# Mutating an antibody Fv against a Nocardia phosphopantetheine-binding protein

The target was a phosphopantetheine-binding protein from Nocardia, or possibly one domain of it: MAGIHEQLTALFVEDLRIERSRITPQTHLVADLGFDSLAFKITLSSIEARFAVKPPEQAAMECTTFDELALLVEECVRAQGVDRSVEPDAG

The starting binder was an antibody Fv: VH: EVQLVESGGGVVQPGRSLRLSCAASEFTFSDHSMHWVRQAPGKGLEWVALIKSFAGLKYYADSVKGRFTISRDNSKNTLYLQMNSLRAEDTAVYYCARFGYGNSPSYRGMDVWGQGTTVTVSS VL: EIVMTQSPAFMSATPGDKVNISCKASQDKRSFRNWYQQKPGEAAIFIIQEITKLQPGISPRFSGSGYGTDFTLTINNIESEDAAYYFCLQSSPSSRTFGGGTKVEIK

Backbone model:
């Protein structure tokens, strides 16, 4: 099963049409890939479609590297797995 | 309106510790990266630390790494700076700042600053 | 890791002047470059983001430009209320670096 980093790489290649060779954990979203506000919005829409999560726009916009964006998505996926209707009791 | 209020400054001797707080209001605190910036008397601005809104990501200036710890409590809308092993050169006004997006991603900067709290480290 | 060279450190201007403040970064690897204004005894105010984008509520007399490692703040038709310290900022993934500052005085 592909991890979040691999799935997000596929999203970048397939949905954003970014060459795979330009994508590393240290790739800067703005400085290396030229992300602007539209690119972030398109990326968030693609993330929602592929991962069934909706990262806060503010958190996504503060990501500087590919790795940071992947960590945000991973955290959102993990948080969704803890559905409020099935929250464990403390104790 | 969006507000940030720092507290916890004071006069302390070198080698002692101090904990600063920054109370945030009128925005969704848990969605924002938060920063500490300091300004020594008569000097320019020096970035100190940031904490992202996710993944526990924290970053520090080299001048404070290993001595200062940034943290946040999203349930209390509060940012913290634990300052250990204080030195005379840590004397400054300490500002907390929100990394702001407003209603637009074009607002990539420290868009809201507090009024600051003063830390004086002297014998 | 990133060195920011801001110049001049000080300038004196007459109302109506056009003023330029320069910043040079040691590296071009960044997410954003910003400008801040700080009046004595006050917190800084965010005036320009991403080199050129003026923040809401900031006078259109302020503008920014730049490319590569160099970026410039321009104040057109300077007014007495513009007397302040000005700081550039460049981000990196793990840090933020301010320039040394420029004190602008109005005669």
């Amino acid at each position: 099963m592909a991890g979040i980093h691999e799935q997000l790489t596929a999203l970048f290649v397939e949905d954003l049409r970014i060459e795979r060779s330009r994508i590393t954990p240290q790739t800067h979203l703005v400085a290396d890939l030229g992300f602007d506000s539209l690119a972030f919005k398109i990326t968030l829409s693609s993330i929602e479609a592929r991962f069934a999560v909706k990262p806060p726009e503010q958190a996504a916009m503060e990501c500087t590297t590919f790795d940071e964006l992947a960590l945000l998505v991973e955290e959102c996926v993990r948080a969704q797995g803890v559905d409020r209707s099935v929250e464990p009791d403390a104790g | 309106e969006v507000q940030l209020v720092e507290s916890g400054g004071g006069v302390v001797q070198p080698g002692r510790s101090l904990r600063l707080s920054c109370a945030a209001s009128e925005f969704t605190f848990s969605d924002h990266s938060m920063h500490w910036v300091r300004q020594a008397p008569g000097k320019g601005l020096e970035w100190v630390a940031l904490i992202k809104s996710f993944a526990g990501l924290k970053y520090y200036a080299d001048s404070v790494k290993g001595r200062f710890t940034i943290s946040r409590d999203n349930s209390k809308n509060t940012l913290y700076l634990q300052m250990n092993s204080l030195r005379a050169e840590d004397t400054a006004v300490y500002y907390c700042a929100r990394f702001g997006y407003g209603n637009s991603p074009s607002y990539r900067g420290m868009d809201v600053w507090g009024q600051g709290t003063t830390v004086t480290v002297s014998s | 890791e990133i060195v920011m060279t801001q110049s001049p450190a000080f300038m004196s201007a007459t109302p109506g002047d056009k003023v330029n403040i320069s910043c040079k970064a040691s590296q071009d690897k960044r997410s954003f470059r910003n400008w801040y204004q700080q009046k004595p005894g006050e917190a800084a105010i965010f005036i320009i983001q991403e080199i050129t984008k003026l923040q809401p509520g900031i006078s259109p007399r302020f503008s920014g430009s730049g490319y590569g490692t160099d970026f410039t703040l321009t104040i057109n038709n300077i007014e007495s209320e513009d007397a302040a310290y000005y700081f550039c900022l460049q981000s990196s993934p793990s840090s933020r670096t301010f320039g040394g500052g420029t004190k602008v005085e109005i005669k």

Binder residues are marked heavy or light, and all others belong to the target. Numbering is sequential along each chain. All structures and outcomes were computed rather than measured.

The site was largely helical, with acidic E62, E68 and E75 beside nonpolar A59, L71 and L72. In CDR-H2, heavy K52 formed a salt bridge with E68, and heavy F54 lay against the nonpolar surface. CDR-H3 reached F40, M61 and E62, while the light chain met H28 and D32. Each variant was compared with the parent sequence, the best design up to that point.

## Light K29I/S94D

With light K29I/S94D in place, the binder roughly matched the parent sequence in predicted binding. Isoleucine gave up the lysine's salt bridge to D32 and its contact with H28, and light position 94 had no stable partner before or after. The salt bridge therefore appeared dispensable. Neither mutation was carried forward.

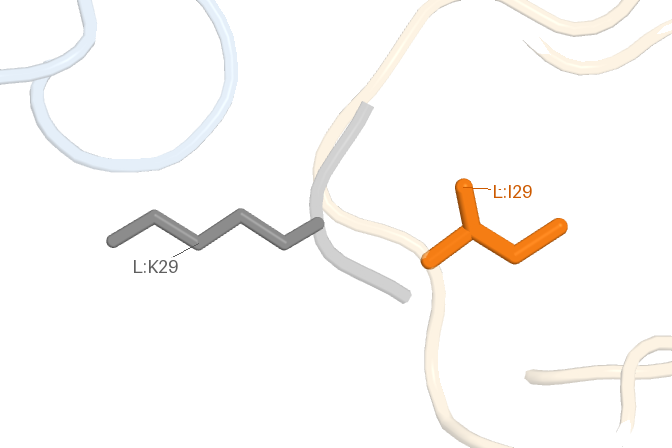
Light K29I, with the old binder overlaid on the new pose, the old side chain gray and the new orange; target residues, blue elsewhere, are too distant to appear. Dashes in these pictures mark polar contacts in a single prediction; the text goes by what most predictions agree on, which may be fewer bonds.

## Heavy K52Q/R108F

The predicted change in binding for heavy K52Q/R108F was a large decrease. Heavy K52 had paired with E68 and hydrogen-bonded to the E62 backbone, while heavy R108 had rested against F40. The variant could not be placed reliably and was discarded. Neutral glutamine cannot form a salt bridge, which offered one plausible cause.

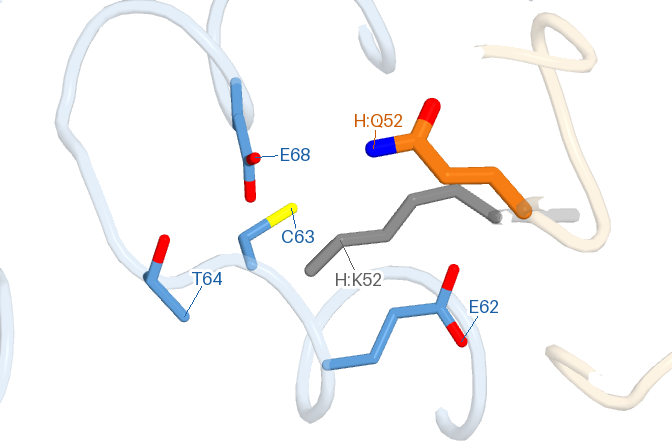
Heavy K52Q overlaid on the earlier pose, with target E62, C63, T64 and E68.

## Heavy Y59W/G100L

The modelled interaction between the target and the heavy Y59W/G100L variant benefited. Tryptophan lost the tyrosine's hydrogen bond to E68, and leucine only grazed Q58, so direct contacts explained little. However, the pose shifted: heavy H32 met Q58, the heavy Y101 backbone hydrogen-bonded to Q58, and light R30 reached H28, while heavy F99 left E62. The gain may have come from this reseating. The variant became the parent sequence.

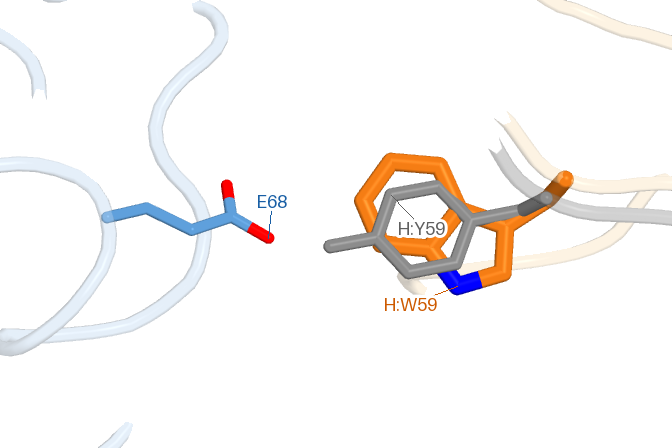
Heavy Y59W with target E68.

## Heavy D31E/F54Y

Heavy D31E/F54Y was predicted to disfavor complex formation strongly. Heavy D31 had contacted P56, and heavy F54 had nestled among A59, C63, E68 and L72. No dependable pose emerged, and the variant was dropped. A tyrosine hydroxyl may be costly to bury in that mostly nonpolar patch, although the longer glutamate could also have contributed.

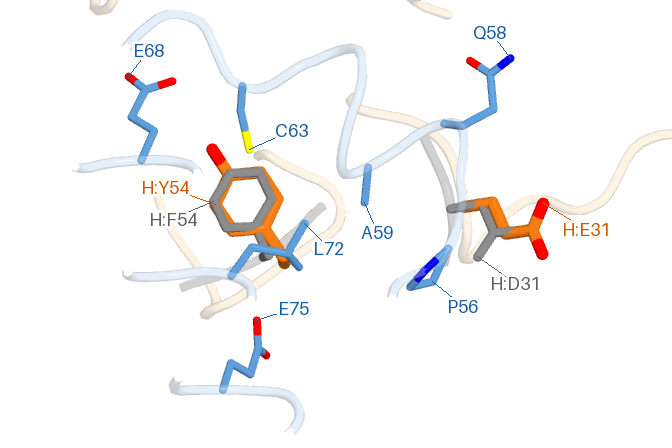
Heavy D31E/F54Y with target residues including P56, A59, C63, E68 and L72.

## Heavy D31S/Y101K and light R30D/F32I

With heavy D31S/Y101K and light R30D/F32I, predicted binding went down sharply, and the pose became uncertain. Heavy Y101 had lain against M61 and E62, and light R30 had formed a salt bridge with D32. Heavy D31 had touched P56, and light F32 had brushed V30. Losing the tyrosine ring or bringing an acid near D32 could each have hurt. The parent sequence was retained.

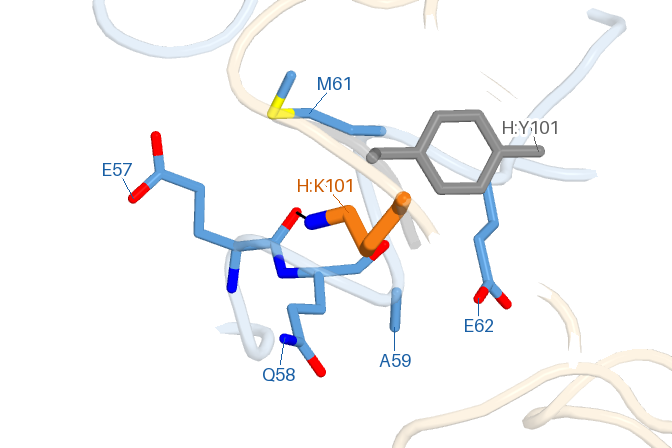
Heavy Y101K with target E57, Q58, A59, M61 and E62.

## Heavy K52L/W59Y

In the heavy K52L/W59Y variant, the binder's predicted hold on the target was far weaker, and no convincing pose was found. Heavy W59 had only skimmed E68, and tyrosine had been tolerated there at the start. Suspicion thus fell on leucine, which could replace neither the lysine's salt bridge to E68 nor its hydrogen bond to E62. Both mutations were rejected.

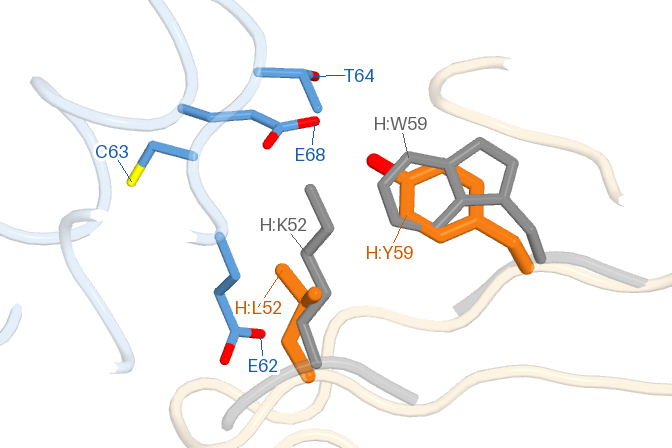
Heavy K52L/W59Y overlaid on the earlier pose, with target E62, C63, T64 and E68.

## Heavy F54V and light P93D

With heavy F54V and light P93D in place, the binder was predicted to underperform the parent sequence. Valine kept L72 but lost A59, C63 and E68, suggesting that it was too small to span the patch. Light D93 kept H28 but lost the proline's contact with T64. Heavy P105 newly reached S37, but the variant was set aside.

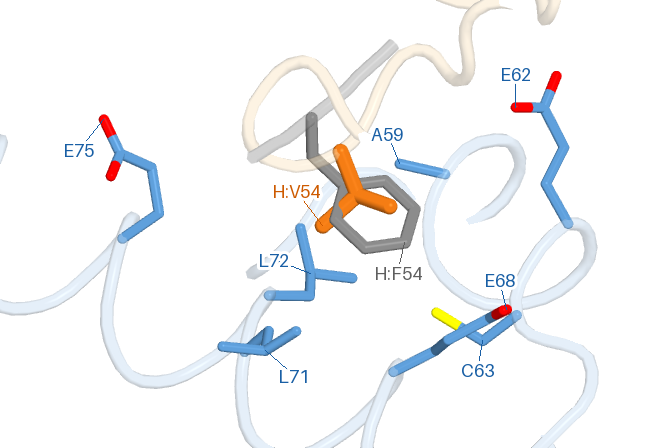
Heavy F54V with target residues including A59, C63, E68 and L72.

## Heavy N103P and light R30G/F32Y/S94D

For heavy N103P with light R30G/F32Y/S94D, the computed change in binding was an increase. The mutated residues did not explain it: heavy P103 still only brushed S37 and M61, light Y32 still grazed V30, and light D94 had no lasting partner. Glycine even surrendered the arginine's contacts with H28, A31 and D32.

Elsewhere, heavy K52 gained a hydrogen bond to T64, and heavy F54 reached L71. Proline restricts a backbone and glycine frees it, so altered loops may have let CDR-H2 settle more closely. All four mutations entered the parent sequence.

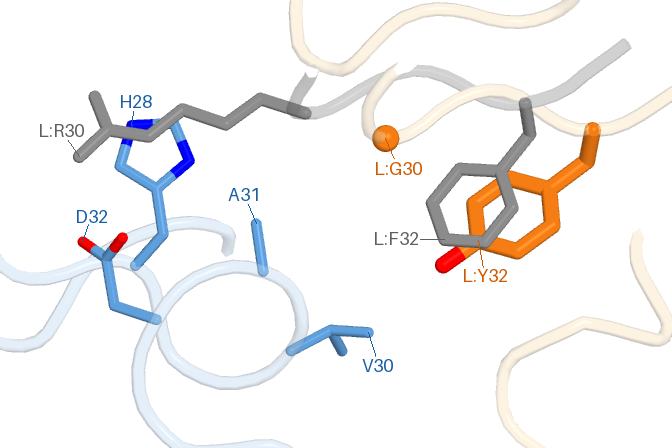
Light R30G/F32Y with target H28, V30, A31 and D32.

## Heavy D31Q and light K29I

The predicted interaction benefited from heavy D31Q with light K29I. Glutamine preserved the contact with P56, and light position 29 made no stable contact in either form. Light D94 gained a hydrogen bond to T64. Removing an aspartate may have suited the acidic site, but the two effects were not separated. This variant became the parent sequence.

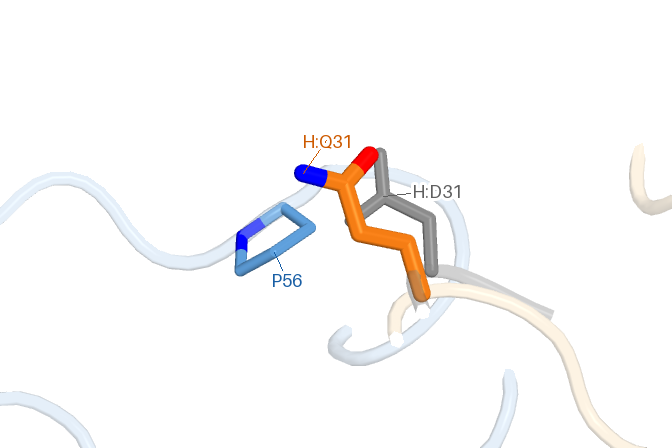
Heavy D31Q with target P56.

## Heavy K52S/F99L/P103S/S104Q

Heavy K52S/F99L/P103S/S104Q was expected to disfavor complex formation greatly, and it yielded no trustworthy pose. Heavy F99 and S104 had made only glancing contacts, and heavy P103 had a backbone hydrogen bond with S37. Heavy K52 had linked E62, T64 and E68, a network that short, neutral serine probably could not maintain. The variant was discarded.

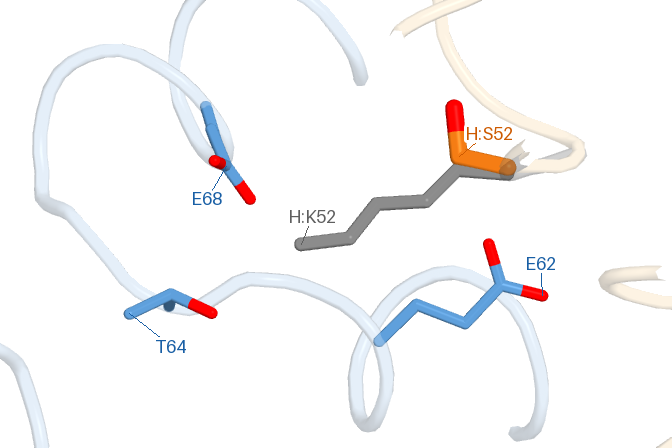
Heavy K52S overlaid on the earlier pose, with target E62, T64 and E68.

## Heavy A55R and light D94H

Predicted binding fell steeply with heavy A55R and light D94H. Histidine kept the hydrogen bond to T64 and removed a negative charge near E68, which looked harmless. Arginine stayed against L71 but lost the backbone hydrogen bond to E75 and formed no salt bridge. Heavy F54 left A59 while gaining E62 and E75, and heavy S33 lost E62. The arginine's bulk may have displaced the loop. Neither mutation was kept.

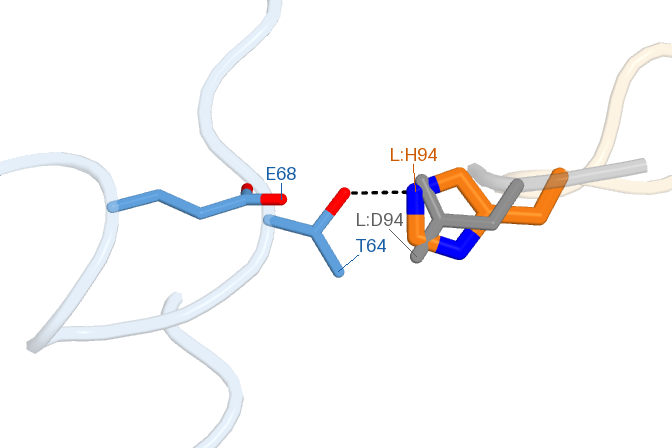
Light D94H with target T64 and E68.

## Heavy L100K/Y101R

In the heavy L100K/Y101R variant, the modelled hold on the target was much weaker. Lysine lost the leucine's faint contact with Q58. Arginine lay against Q58 but lacked the tyrosine's backbone hydrogen bond and its contacts with M61 and E62. Heavy Q31 and H32 also disengaged, and new contacts from heavy F99 and G102 apparently did not compensate. The parent sequence stood.

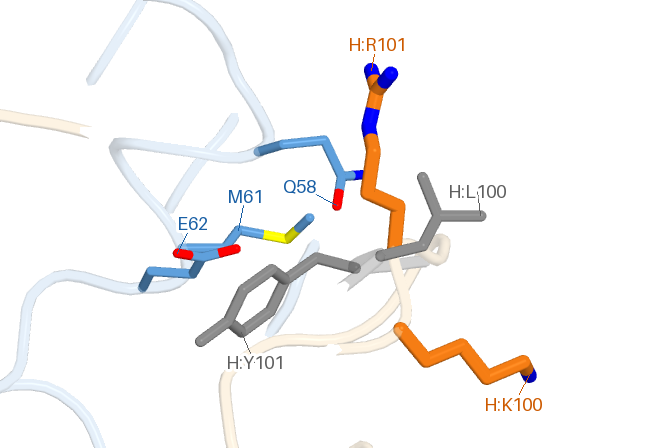
Heavy L100K/Y101R with target Q58, M61 and E62.

## Heavy F54I/P103R

With heavy F54I/P103R in place, the binder fell far short of the parent sequence in predicted binding. Isoleucine retained E68 and gained a backbone hydrogen bond to E62, but lost A59, C63, L71 and L72. Arginine lost the backbone hydrogen bond to S37. A branched side chain seemed a poor substitute for the flat ring, though either mutation could have hurt. Both were dropped.

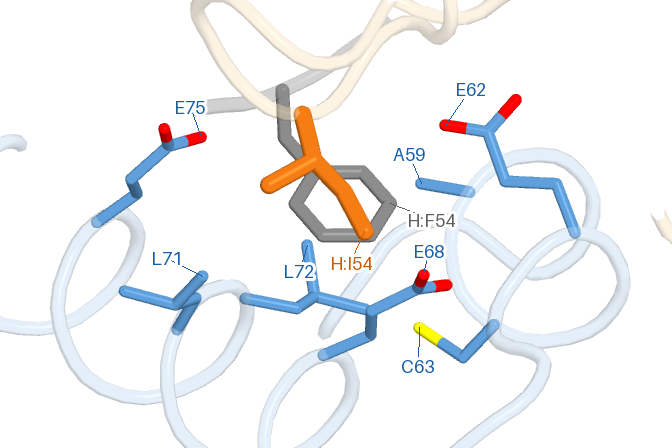
Heavy F54I with target residues including A59, C63, E68, L71 and L72.

## Heavy S53T/Y101K

The computed interaction with the heavy S53T/Y101K variant suffered badly. Threonine lost the serine's hydrogen bonds to E62 despite keeping a hydroxyl, perhaps because its methyl group interfered. Lysine, like arginine before it, touched Q58 but lost the hydrogen bond there and the contacts with M61 and E62. Heavy Q31 and H32 again disengaged. The variant was rejected.

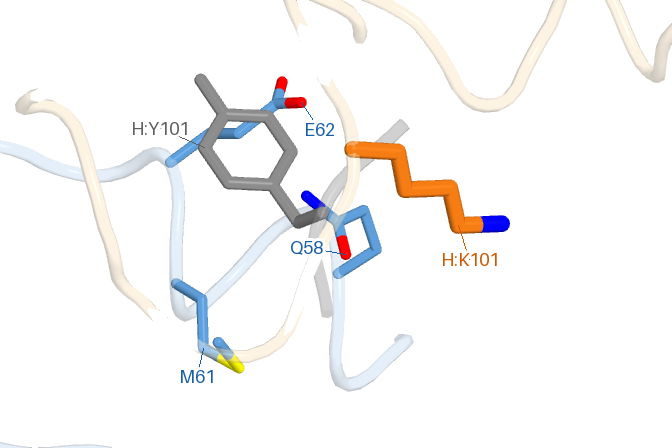
Heavy Y101K with target Q58, M61 and E62.

## Heavy Q31N/F54I/L100K and light I29R

Heavy Q31N/F54I/L100K with light I29R was predicted to disfavor complex formation severely. The shorter asparagine loosened the contact with P56, heavy I54 held only L71 and L72, and heavy K100 found no stable partner. Light D94 also lost its hydrogen bond to T64. Light R29 restored a salt bridge to D32, apparently too little to offset these losses. The parent sequence was retained.

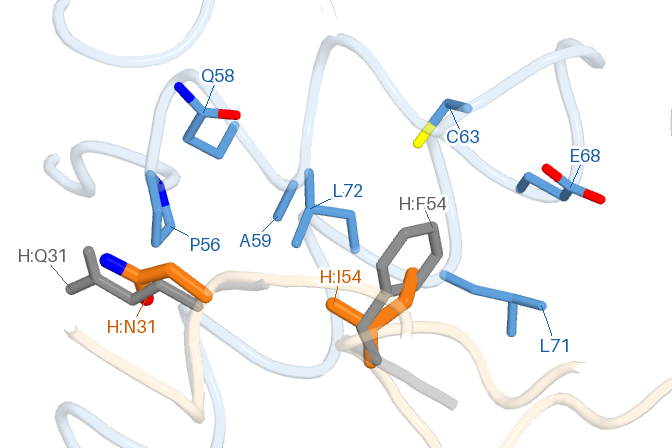
Heavy Q31N/F54I with target residues including P56, A59, E68, L71 and L72.

## The final design

The best design came from the ninth variant: VH: EVQLVESGGGVVQPGRSLRLSCAASEFTFSQHSMHWVRQAPGKGLEWVALIKSFAGLKWYADSVKGRFTISRDNSKNTLYLQMNSLRAEDTAVYYCARFLYGPSPSYRGMDVWGQGTTVTVSS VL: EIVMTQSPAFMSATPGDKVNISCKASQDIGSYRNWYQQKPGEAAIFIIQEITKLQPGISPRFSGSGYGTDFTLTINNIESEDAAYYFCLQSSPDSRTFGGGTKVEIK

It carried heavy D31Q/Y59W/G100L/N103P and light K29I/R30G/F32Y/S94D. Its interface was modelled with confidence, and its predicted binding was far better than that of the starting design.

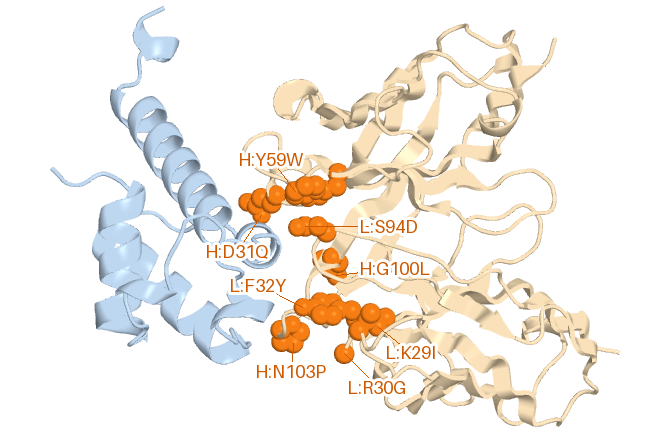
The final complex, with the target pale blue, the binder pale orange and side chains that differ from the start as orange spheres.

## What this target wants from a binder

The predictions favored an interface carried by the heavy chain, although single-residue preferences remained inferences because mutations always came in groups. In CDR-H2, they favored the long, positive heavy K52 for E62, T64 and E68, the small hydroxyl side chain of heavy S53 for E62, the nonpolar ring of heavy F54 among A59, C63, L71 and L72, and compact heavy A55 beside E75. In CDR-H3, they favored aromatic heavy Y101 against M61 and E62, supported by heavy P103 at S37 and the unmutated heavy P105 against V30, D36, F40 and M61. Heavy Q31 and light D94 added contacts at P56 and T64, whereas light-chain salt bridges to D32 appeared optional.

The predictions disfavored variants with a neutral residue replacing heavy K52, or with valine, isoleucine or tyrosine replacing heavy F54. They also disfavored those with lysine or arginine introduced at heavy positions 55, 100, 101 or 103. Even at this acidic site, added positive charge seemed no substitute for close fit.